Researcher: How does a nanobody hold a surface that mixes exposed acids, hydrophobic helix side chains and open backbone? That is the problem at this site on a Bacillaceae carbonic anhydrase.

Target sequence: MSNVVGSLTKKTIVISSINQDMQPLLPIITNRQEKDLLVLNSFGAVITQPYGCLIRNVILALYSENVDEIYLIGEKDRKVGSLDKEELLSKMKQAGVSQGTINTINYIDVVNHDVMDWLVGPSKVQDVMEKNKTFLKGHPFIPNDIPIHAYIADVDTGEYYSV

Starting nanobody: EVQLVESGGGVVQPGGSLRLSCVASRINFSKTIFAWYRQTPGNQRDWLATIFNPDLARYADSVKGRFTVSRDNAKNTVYLQMNSLRPEDTALYYCRDQAYGYWGQGTLVTVSS

Predicted complex (target, then binder):
């Protein structure tokens, strides 16, 4: 690496968890200064579909910023947004979302997936990282040669490892 | 190859204090996260504390308020200040680099009256 354009600084896209405790680890894991990171956050660092808003932002950043790599950084023991499918469904019903509404959305197949599975995503962080890599590597608007690095980090111990 | 050398262990009475040191070499010290662990016979190593940078540390509940981790980037040294020591703190204490996973050889702390 190096900055081959004197006025342009290379940027790194980071897809990470909404857990604020991840923030100090991002520059360390990427070996980049915080100012050179384009951070996109989601619950559990999950990408839920290939044409959603998160992927849109990745595509726009790749073509509008001087981006040379993508990092996927998942949280080992997810502390924020860790509702399971049954727990989420119960809260939605308590708020007035009918089973009929859920059944209709599944029937018309709006998200090409079971809607509750789409909302929750994979339960294991390793599966999240693998599915995220698949969405990025298989996407027709994302260059095949952009490096994609995946890590799992423990926000308490500071341990991190590539996957 | 990373080298980590712990020192400062010894025998201390309950309620006493010890300060452990871990000198790191062959690593980009200022850019590395370091942690302290301890191990009693027959058990896995338990995480105690992590120093992310000079201003940020995190602790296991079992030692929070009694142990303080710090670092001196100029000396490539990580410290563990242990206060209000108890007999259950008796263990072999290790430092670890959290990027590559290298361990030191450990330093023995014995808390007994």
């Amino acid at each position: 690496m190096s900055n081959v354009v004197g006025s342009l600084t290379k940027k790194t896209i980071v897809i990470s968890s909404i857990n604020q405790d991840m923030q100090p680890l991002l520059p360390i894991i990427t070996n980049r200064q915080e100012k050179d990171l384009l951070v996109l956050n989601s619950f559990g660092a999950v990408i839920t579909q290939p044409y959603g808003c998160l992927i849109r932002n990745v595509i726009l950043a790749l073509y509008s910023e001087n981006v040379d790599e993508i990092y996927l950084i998942g949280e080992k023991d997810r502390k924020v947004g860790s509702l399971d499918k049954e727990e989420l469904l119960s809260k939605m019903k308590q708020a007035g979302v009918s089973q009929g509404t859920i059944n209709t959305i599944n029937y018309i197949d709006v998200v090409n997936h079971d809607v509750m599975d789409w909302l929750v995503g994979p339960s294991k962080v390793q599966d999240v990282m693998e599915k995220n890599k698949t969405f990025l590597k298989g996407h027709p608007f994302i260059p095949n040669d952009i490096p994609i690095h995946a890590y799992i980090a423990d926000v308490d111990t500071g341990e991190y490892y590539s996957v | 190859e990373v080298q980590l050398v712990e020192s400062g262990g010894g025998v201390v009475q309950p309620g006493g204090s010890l300060r452990l040191s871990c000198v790191a070499s062959r690593i980009n010290f200022s850019k590395t996260i370091f942690a302290w662990y301890r191990q009693t016979p027959g058990n896995q190593r338990d995480w105690l504390a992590t120093i992310f940078n000079p201003d940020l540390a995190r602790y296991a509940d079992s030692v929070k308020g009694r142990f303080t981790v710090s670092r001196d980037n100029a000396k490539n040294t990580v410290y563990l200040q242990m206060n209000s020591l108890r007999p259950e703190d008796t263990a072999l204490y290790y430092c670890r680099d959290q990027a590559y996973g290298y361990w030191g050889q450990g330093t023995l702390v014995t808390v007994s009256s």

Modeller: The target offers Asp21, Pro24, Leu25 and Ile28 in helices, Asn31, Val155, Asp156 and Thr157 in loops, and Gly158, Glu159 and Tyr160 in a strand. Numbering is sequential along each chain, without an antibody scheme. Every structure and outcome here is a computed prediction, not a measurement.

Researcher: The first variant has Leu56→Lys in CDR2 and Ala99→Arg in CDR3. Leu56 rests on the target's Pro24, and Ala99 on its Tyr160. How does it fare?

Modeller: It is inferior to the start by the score. Both new residues keep those partners, but the binder's Arg58 loses a hydrogen bond to the target's Asp21 backbone. The added charges find no acid to pair with, which may matter, though neither edit can be blamed alone.

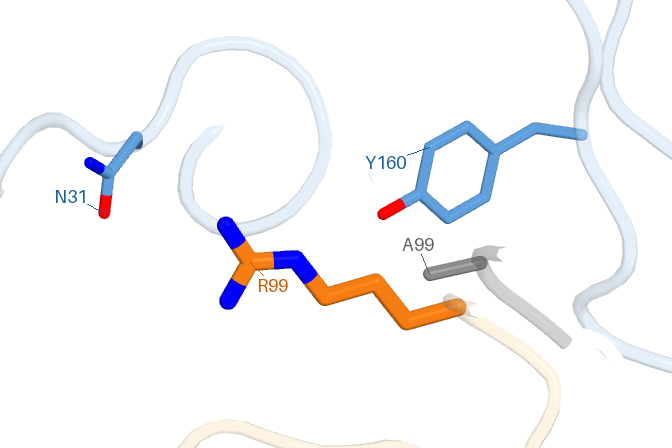
Ala99→Arg near the target's Asn31 and Tyr160, with the old side chain gray, the new one orange and target residues blue. In every panel, a dashed line is a polar contact in that particular model; the description keeps to bonds found in a majority of the models.

Researcher: What about Lys31→Ala in CDR1 with Ala99→Lys? Lys31 only grazes the target's Ile28, while Ala99 meets its Tyr160.

Modeller: The pair is predicted to be advantageous and becomes the running best. Ala31 brushes the target's Ile28 and Asn31, and Lys99 still lies against Tyr160. These similar contacts neither explain the gain nor apportion it.

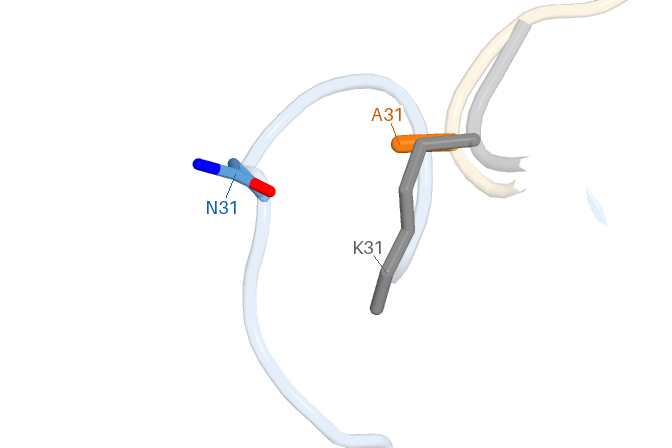
Lys31→Ala beside the target's Asn31.

Researcher: And Leu56→Lys on that background, replacing the leucine against the target's Pro24?

Modeller: It is expected to help and is carried forward. Lys56 forms a salt bridge with the target's Asp21, the binder's Arg58 adds one with Asp156, and Lys99 reaches Ile28. Better pairing with the two aspartates probably contributes. The first variant has this lysine without its bridge, so context seems to matter.

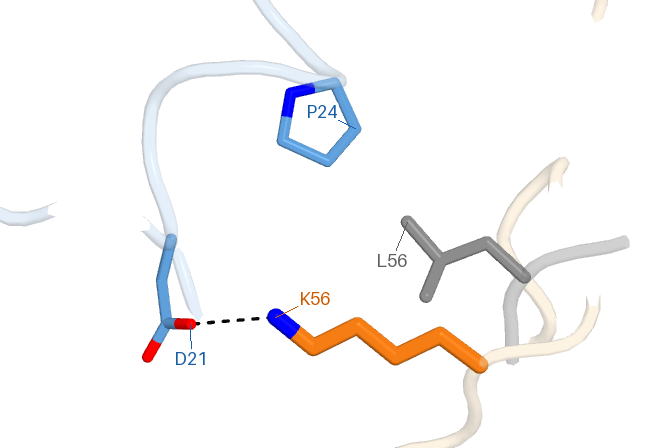
Leu56→Lys with the target's Asp21 and Pro24.

Researcher: Arg58 in CDR2 now bridges the target's Asp21 and Asp156. What does Arg58→Tyr do?

Modeller: It is predicted to be very damaging. The nanobody adopts another pose, with Tyr58 against the target's Ile28, Gly158 and Tyr160 and hydrogen-bonded to the Gly158 backbone. A neutral ring cannot make salt bridges, so the original pose likely loses an anchor.

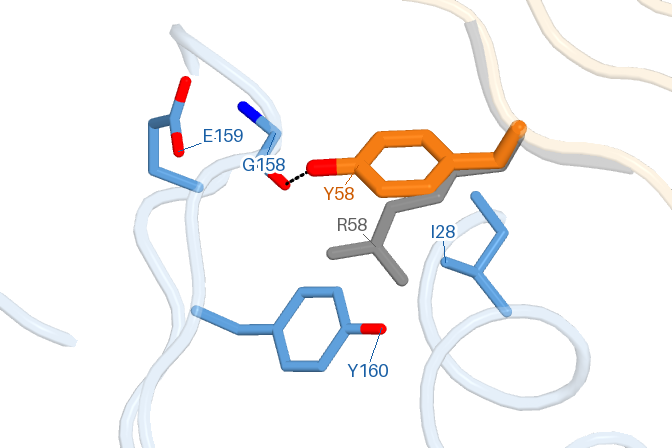
Arg58→Tyr, the old binder laid onto the new pose, with the target's Ile28, Gly158, Glu159 and Tyr160.

Researcher: Consider Gln98→Gly with Lys99→Glu in CDR3. Gln98 hydrogen-bonds to the target's Thr157 backbone and touches Gly158. Lys99 contacts Ile28, hydrogen-bonds to Asn31 and uses its own backbone to bond with Tyr160.

Modeller: By the score this is far inferior, and no reliable pose emerges. Glycine removes a hydrogen-bonding side chain, and glutamate brings negative charge toward an acidic site. Either could be responsible.

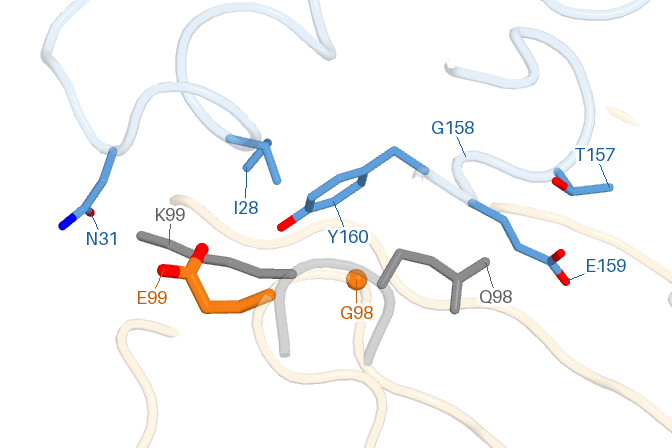
Gln98→Gly and Lys99→Glu laid onto the earlier pose, near the target's Ile28, Asn31, Thr157 and Tyr160.

Researcher: How about Ile33→Leu in CDR1 with Gln98→Asn? Ile33 sits against the target's Ile28, and Gln98 bonds to its Thr157 backbone.

Modeller: Together they are expected to hurt badly. Leu33 keeps Ile28, but Asn98 bonds to the Gly158 backbone instead. The binder's Lys56 loses its salt bridge, and Lys99 loses Ile28 and Asn31. The shorter amide or the altered branching may shift the fit.

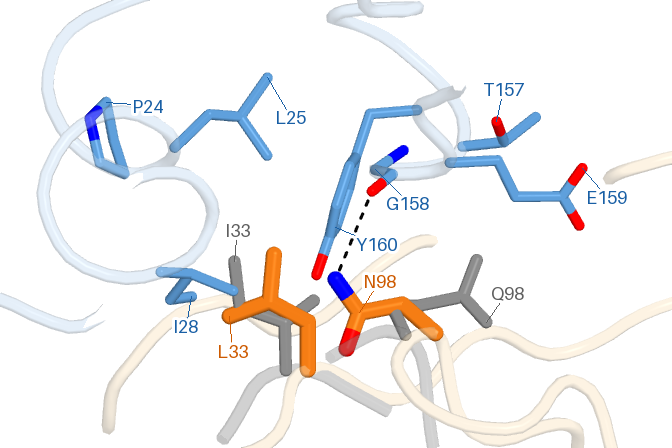
Ile33→Leu and Gln98→Asn, with the target's Ile28, Thr157 and Gly158.

Researcher: Take Thr32→Asp with Arg58→Lys. Thr32 in CDR1 skims the target's Ile28, while Arg58 pairs with its Asp21 and Asp156.

Modeller: This variant is superior by the score and becomes the running best. Lys58 preserves both salt bridges, and Asp32 stays marginal. Either basic side chain can apparently serve the aspartates, but the contacts do not reveal where the gain comes from.

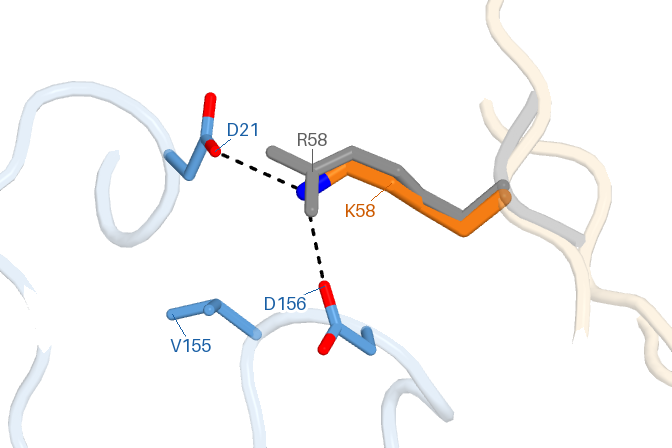
Arg58→Lys with the target's Asp21, Val155 and Asp156.

Researcher: What follows from Phe52→Leu with Gln98→Glu? Phe52 in CDR2 covers the target's Pro24 and Leu25, and Gln98 still engages its Thr157 backbone.

Modeller: Severe damage is predicted, with no dependable placement of the nanobody. Leucine offers less hydrophobic surface, while glutamate cannot donate a hydrogen bond as the amide does and sits near the target's Glu159. Both are plausible causes.

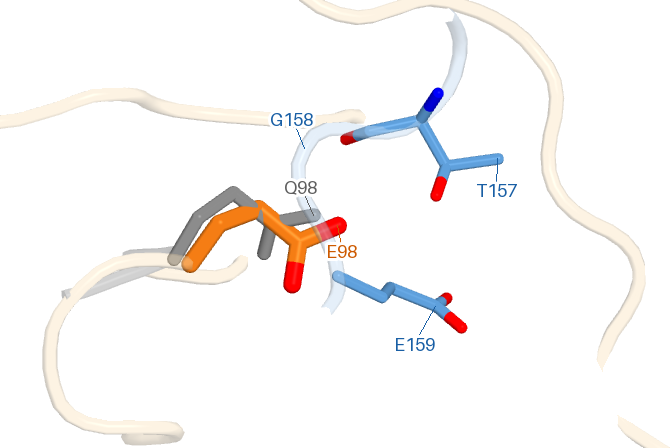
Gln98→Glu laid onto the earlier pose, with the target's Thr157, Gly158 and Glu159.

Researcher: And Lys99→Arg alone? The lysine lies against the target's Ile28 and Asn31, with hydrogen bonds to Asn31 and Tyr160.

Modeller: It is predicted to be tolerated, about level with the running best, so lysine stays. Arginine keeps Ile28 and both hydrogen bonds, probably because it too has a long stem and a donor tip.

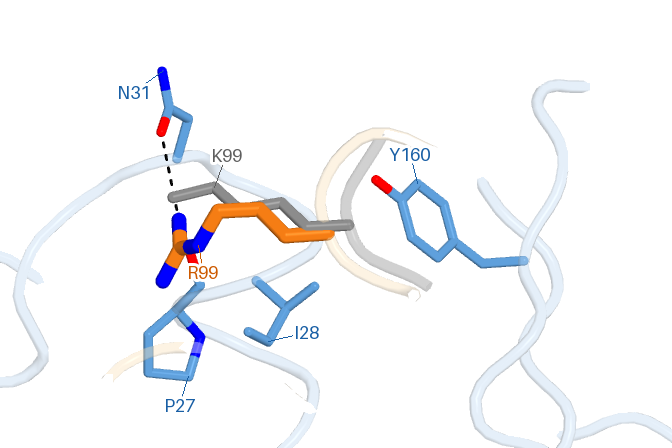
Lys99→Arg with the target's Pro27, Ile28, Asn31 and Tyr160.

Researcher: Suppose Arg96→Ser joins Lys99→Arg. Arg96 in CDR3 has only a glancing contact with the target's Glu159, and Lys99 meets Ile28, Asn31 and Tyr160.

Modeller: That is expected to hurt greatly, and the pose becomes uncertain. Since Lys99→Arg alone is tolerated, suspicion falls on losing Arg96.

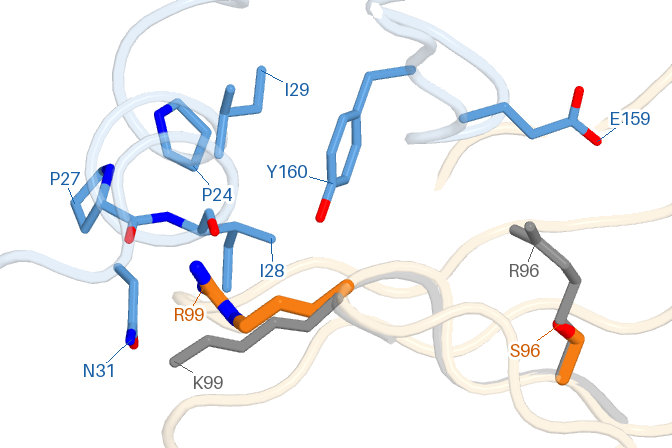
Arg96→Ser and Lys99→Arg laid onto the earlier pose, with the target's Ile28, Asn31, Glu159 and Tyr160.

Researcher: What of Phe52→Met, at the ring covering the target's Pro24 and Leu25?

Modeller: The score is essentially unchanged, and phenylalanine stays. Met52 keeps Pro24 but gives up Leu25, while the binder's Ile33 also reaches Pro24. Hydrophobic coverage seems to suffice without an aromatic ring.

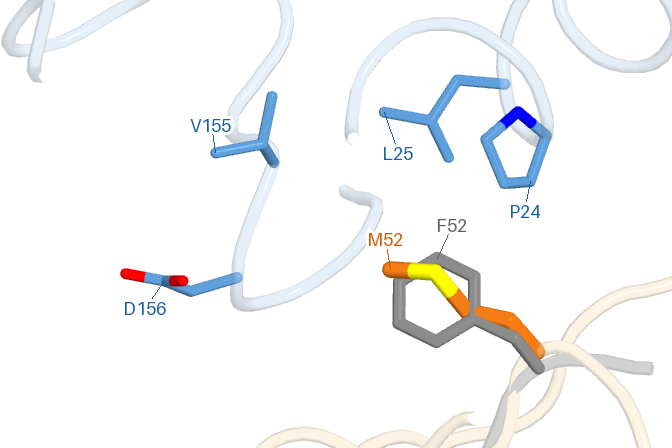
Phe52→Met with the target's Pro24, Leu25, Val155 and Asp156.

Researcher: Now Asp32→Trp with Tyr100→Lys. Asp32 grazes the target's Ile28, and Tyr100 in CDR3 grazes its Asn31.

Modeller: The combination is predicted to be damaging. Trp32 remains peripheral despite its bulk, and Lys100 makes no lasting contact. Such faint contacts leave the loss unexplained.

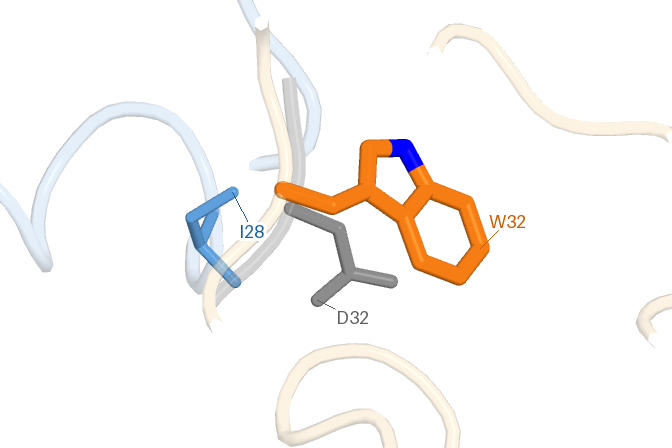
Asp32→Trp beside the target's Ile28.

Researcher: How does Thr50→Ser with Lys99→Asp compare? Thr50 in CDR2 hydrogen-bonds to the backbone of the target's Asp156 and Thr157 and nestles against Thr157. Lys99 meets Ile28, Asn31 and Tyr160.

Modeller: It is far inferior by the score and lacks a trustworthy pose. Serine keeps the hydroxyl but drops a methyl group, while aspartate is short and negative. The acid is a plausible culprit, but it is not isolated.

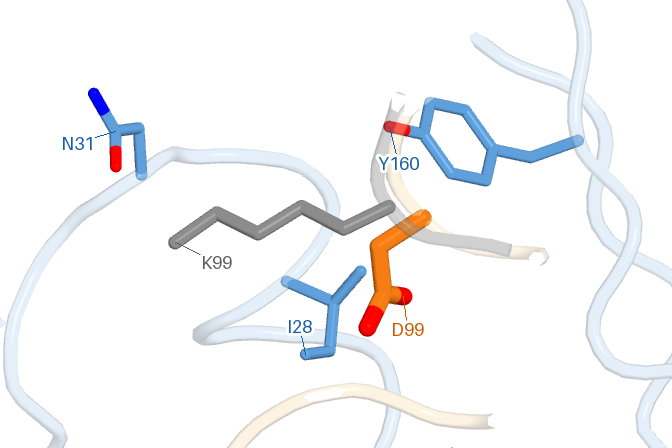
Lys99→Asp laid onto the earlier pose, with the target's Ile28, Asn31 and Tyr160.

Researcher: And Lys58→Tyr with Lys99→Leu? Lys58 pairs with the target's Asp21 and Asp156, and Lys99 engages its Ile28, Asn31 and Tyr160.

Modeller: Heavy damage is predicted, and no pose is convincing. Two positive charges go at once. The earlier tyrosine at 58 suggests that losing those salt bridges is at least part of the reason.

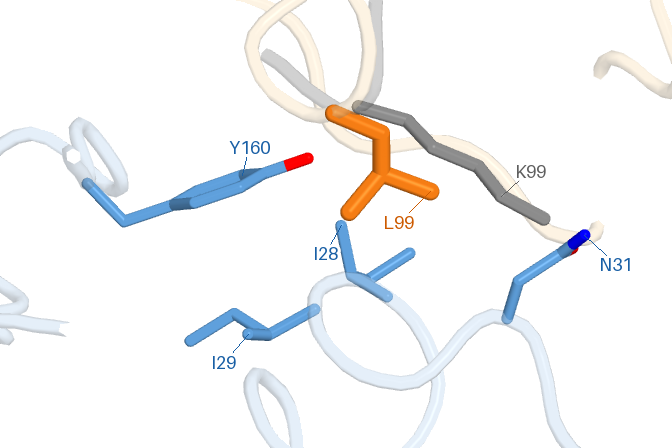
Lys99→Leu laid onto the earlier pose, with the target's Ile28, Ile29, Asn31 and Tyr160.

Researcher: What about Gln98→Lys, replacing the amide that bonds to the target's Thr157 backbone and touches Gly158?

Modeller: It is expected to hurt. Lys98 keeps both contacts and adds a bond from its backbone to the target's Tyr160. However, the binder's Tyr37 no longer presses against Glu159, and Lys99 loses its Asn31 hydrogen bond. The longer side chain may unsettle its neighbors.

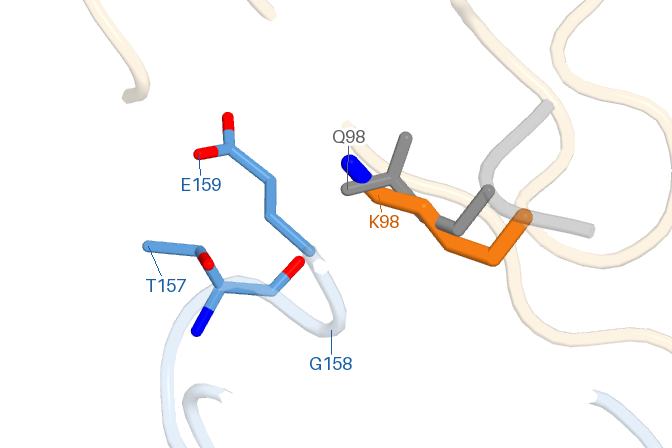
Gln98→Lys with the target's Thr157, Gly158 and Glu159.

Researcher: Thr50 bonds to the backbone of the target's Asp156 and Thr157. How does Thr50→Lys fare?

Modeller: It is far inferior by the score, with no settled pose. Despite the nearby acids, lysine is probably too long for a spot where a small hydroxyl meets the backbone closely.

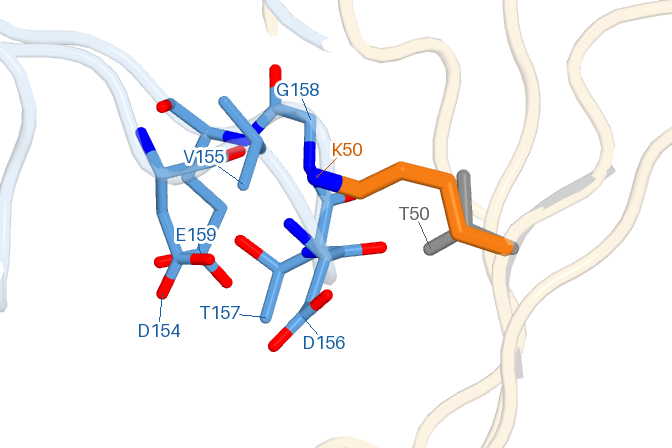
Thr50→Lys laid onto the earlier pose, with the target's Asp154 through Glu159.

Researcher: And Arg96→Ser by itself, given that the arginine just skims the target's Glu159?

Modeller: It is predicted to be severely damaging, again without a reliable pose, so this edit could account for the earlier paired loss. The light contact does not explain it. Arg96 forms a salt bridge with Glu159 in the starting design, so it may supply attraction, or it may support CDR3's shape.

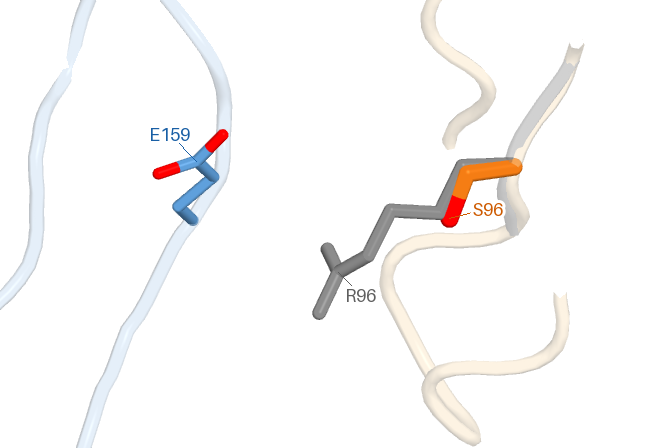
Arg96→Ser laid onto the earlier pose, beside the target's Glu159.

Researcher: What does Lys99→Leu do alone, replacing the lysine that meets the target's Ile28, Asn31 and Tyr160?

Modeller: It is inferior by the score. Leucine still touches Ile28 and Asn31 and keeps its backbone bond to Tyr160, but cannot hydrogen-bond to Asn31. The binder's Phe52 also loses Leu25. A charged donor tip seems useful here, and this milder loss implicates Tyr58 in the earlier pair.

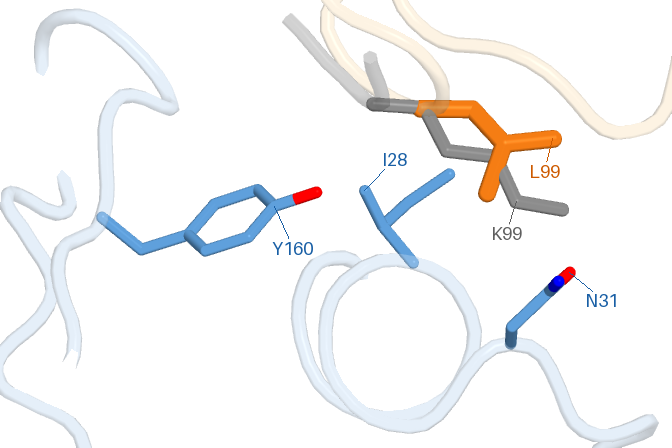
Lys99→Leu with the target's Ile28, Asn31 and Tyr160.

Researcher: Which design is best overall?

Modeller: The one carrying Lys31→Ala, Thr32→Asp, Leu56→Lys, Arg58→Lys and Ala99→Lys. It is far superior to the start by the score, and its interface is predicted with confidence.

Final nanobody: EVQLVESGGGVVQPGGSLRLSCVASRINFSADIFAWYRQTPGNQRDWLATIFNPDKAKYADSVKGRFTVSRDNAKNTVYLQMNSLRPEDTALYYCRDQKYGYWGQGTLVTVSS

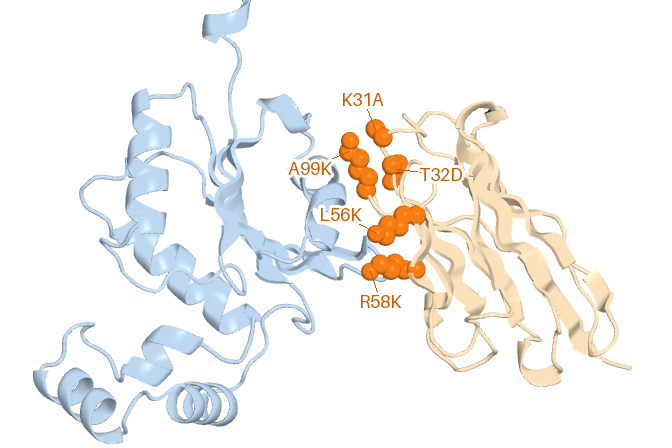
The whole final complex, with the target pale blue, the binder pale orange and side chains that differ from the start as orange spheres.

Researcher: What does this target want from a binder?

Modeller: The predictions favor well-placed positive charge: lysine or arginine at binder position 58 for the target's Asp21 and Asp156, Arg96 near its Glu159, and a long basic residue at 99 for its Ile28 and Asn31. Lys56 is favored in one context, though it is not among the final interface's main contacts.

They also favor the binder's compact Thr50 and neutral Gln98 against the target's backbone around Thr157. Ile33 and phenylalanine or methionine at 52 cover the hydrophobic helix. From the framework, Trp47 lies against the target's Asp156 and Thr157, and Tyr37 hydrogen-bonds to its Glu159, though neither is varied.

The predictions argue against tyrosine at 58, serine at 96, leucine at 99 and lysine at 50 or 98. Acids at 98 or 99 also look unfavorable, although they appear only alongside other edits.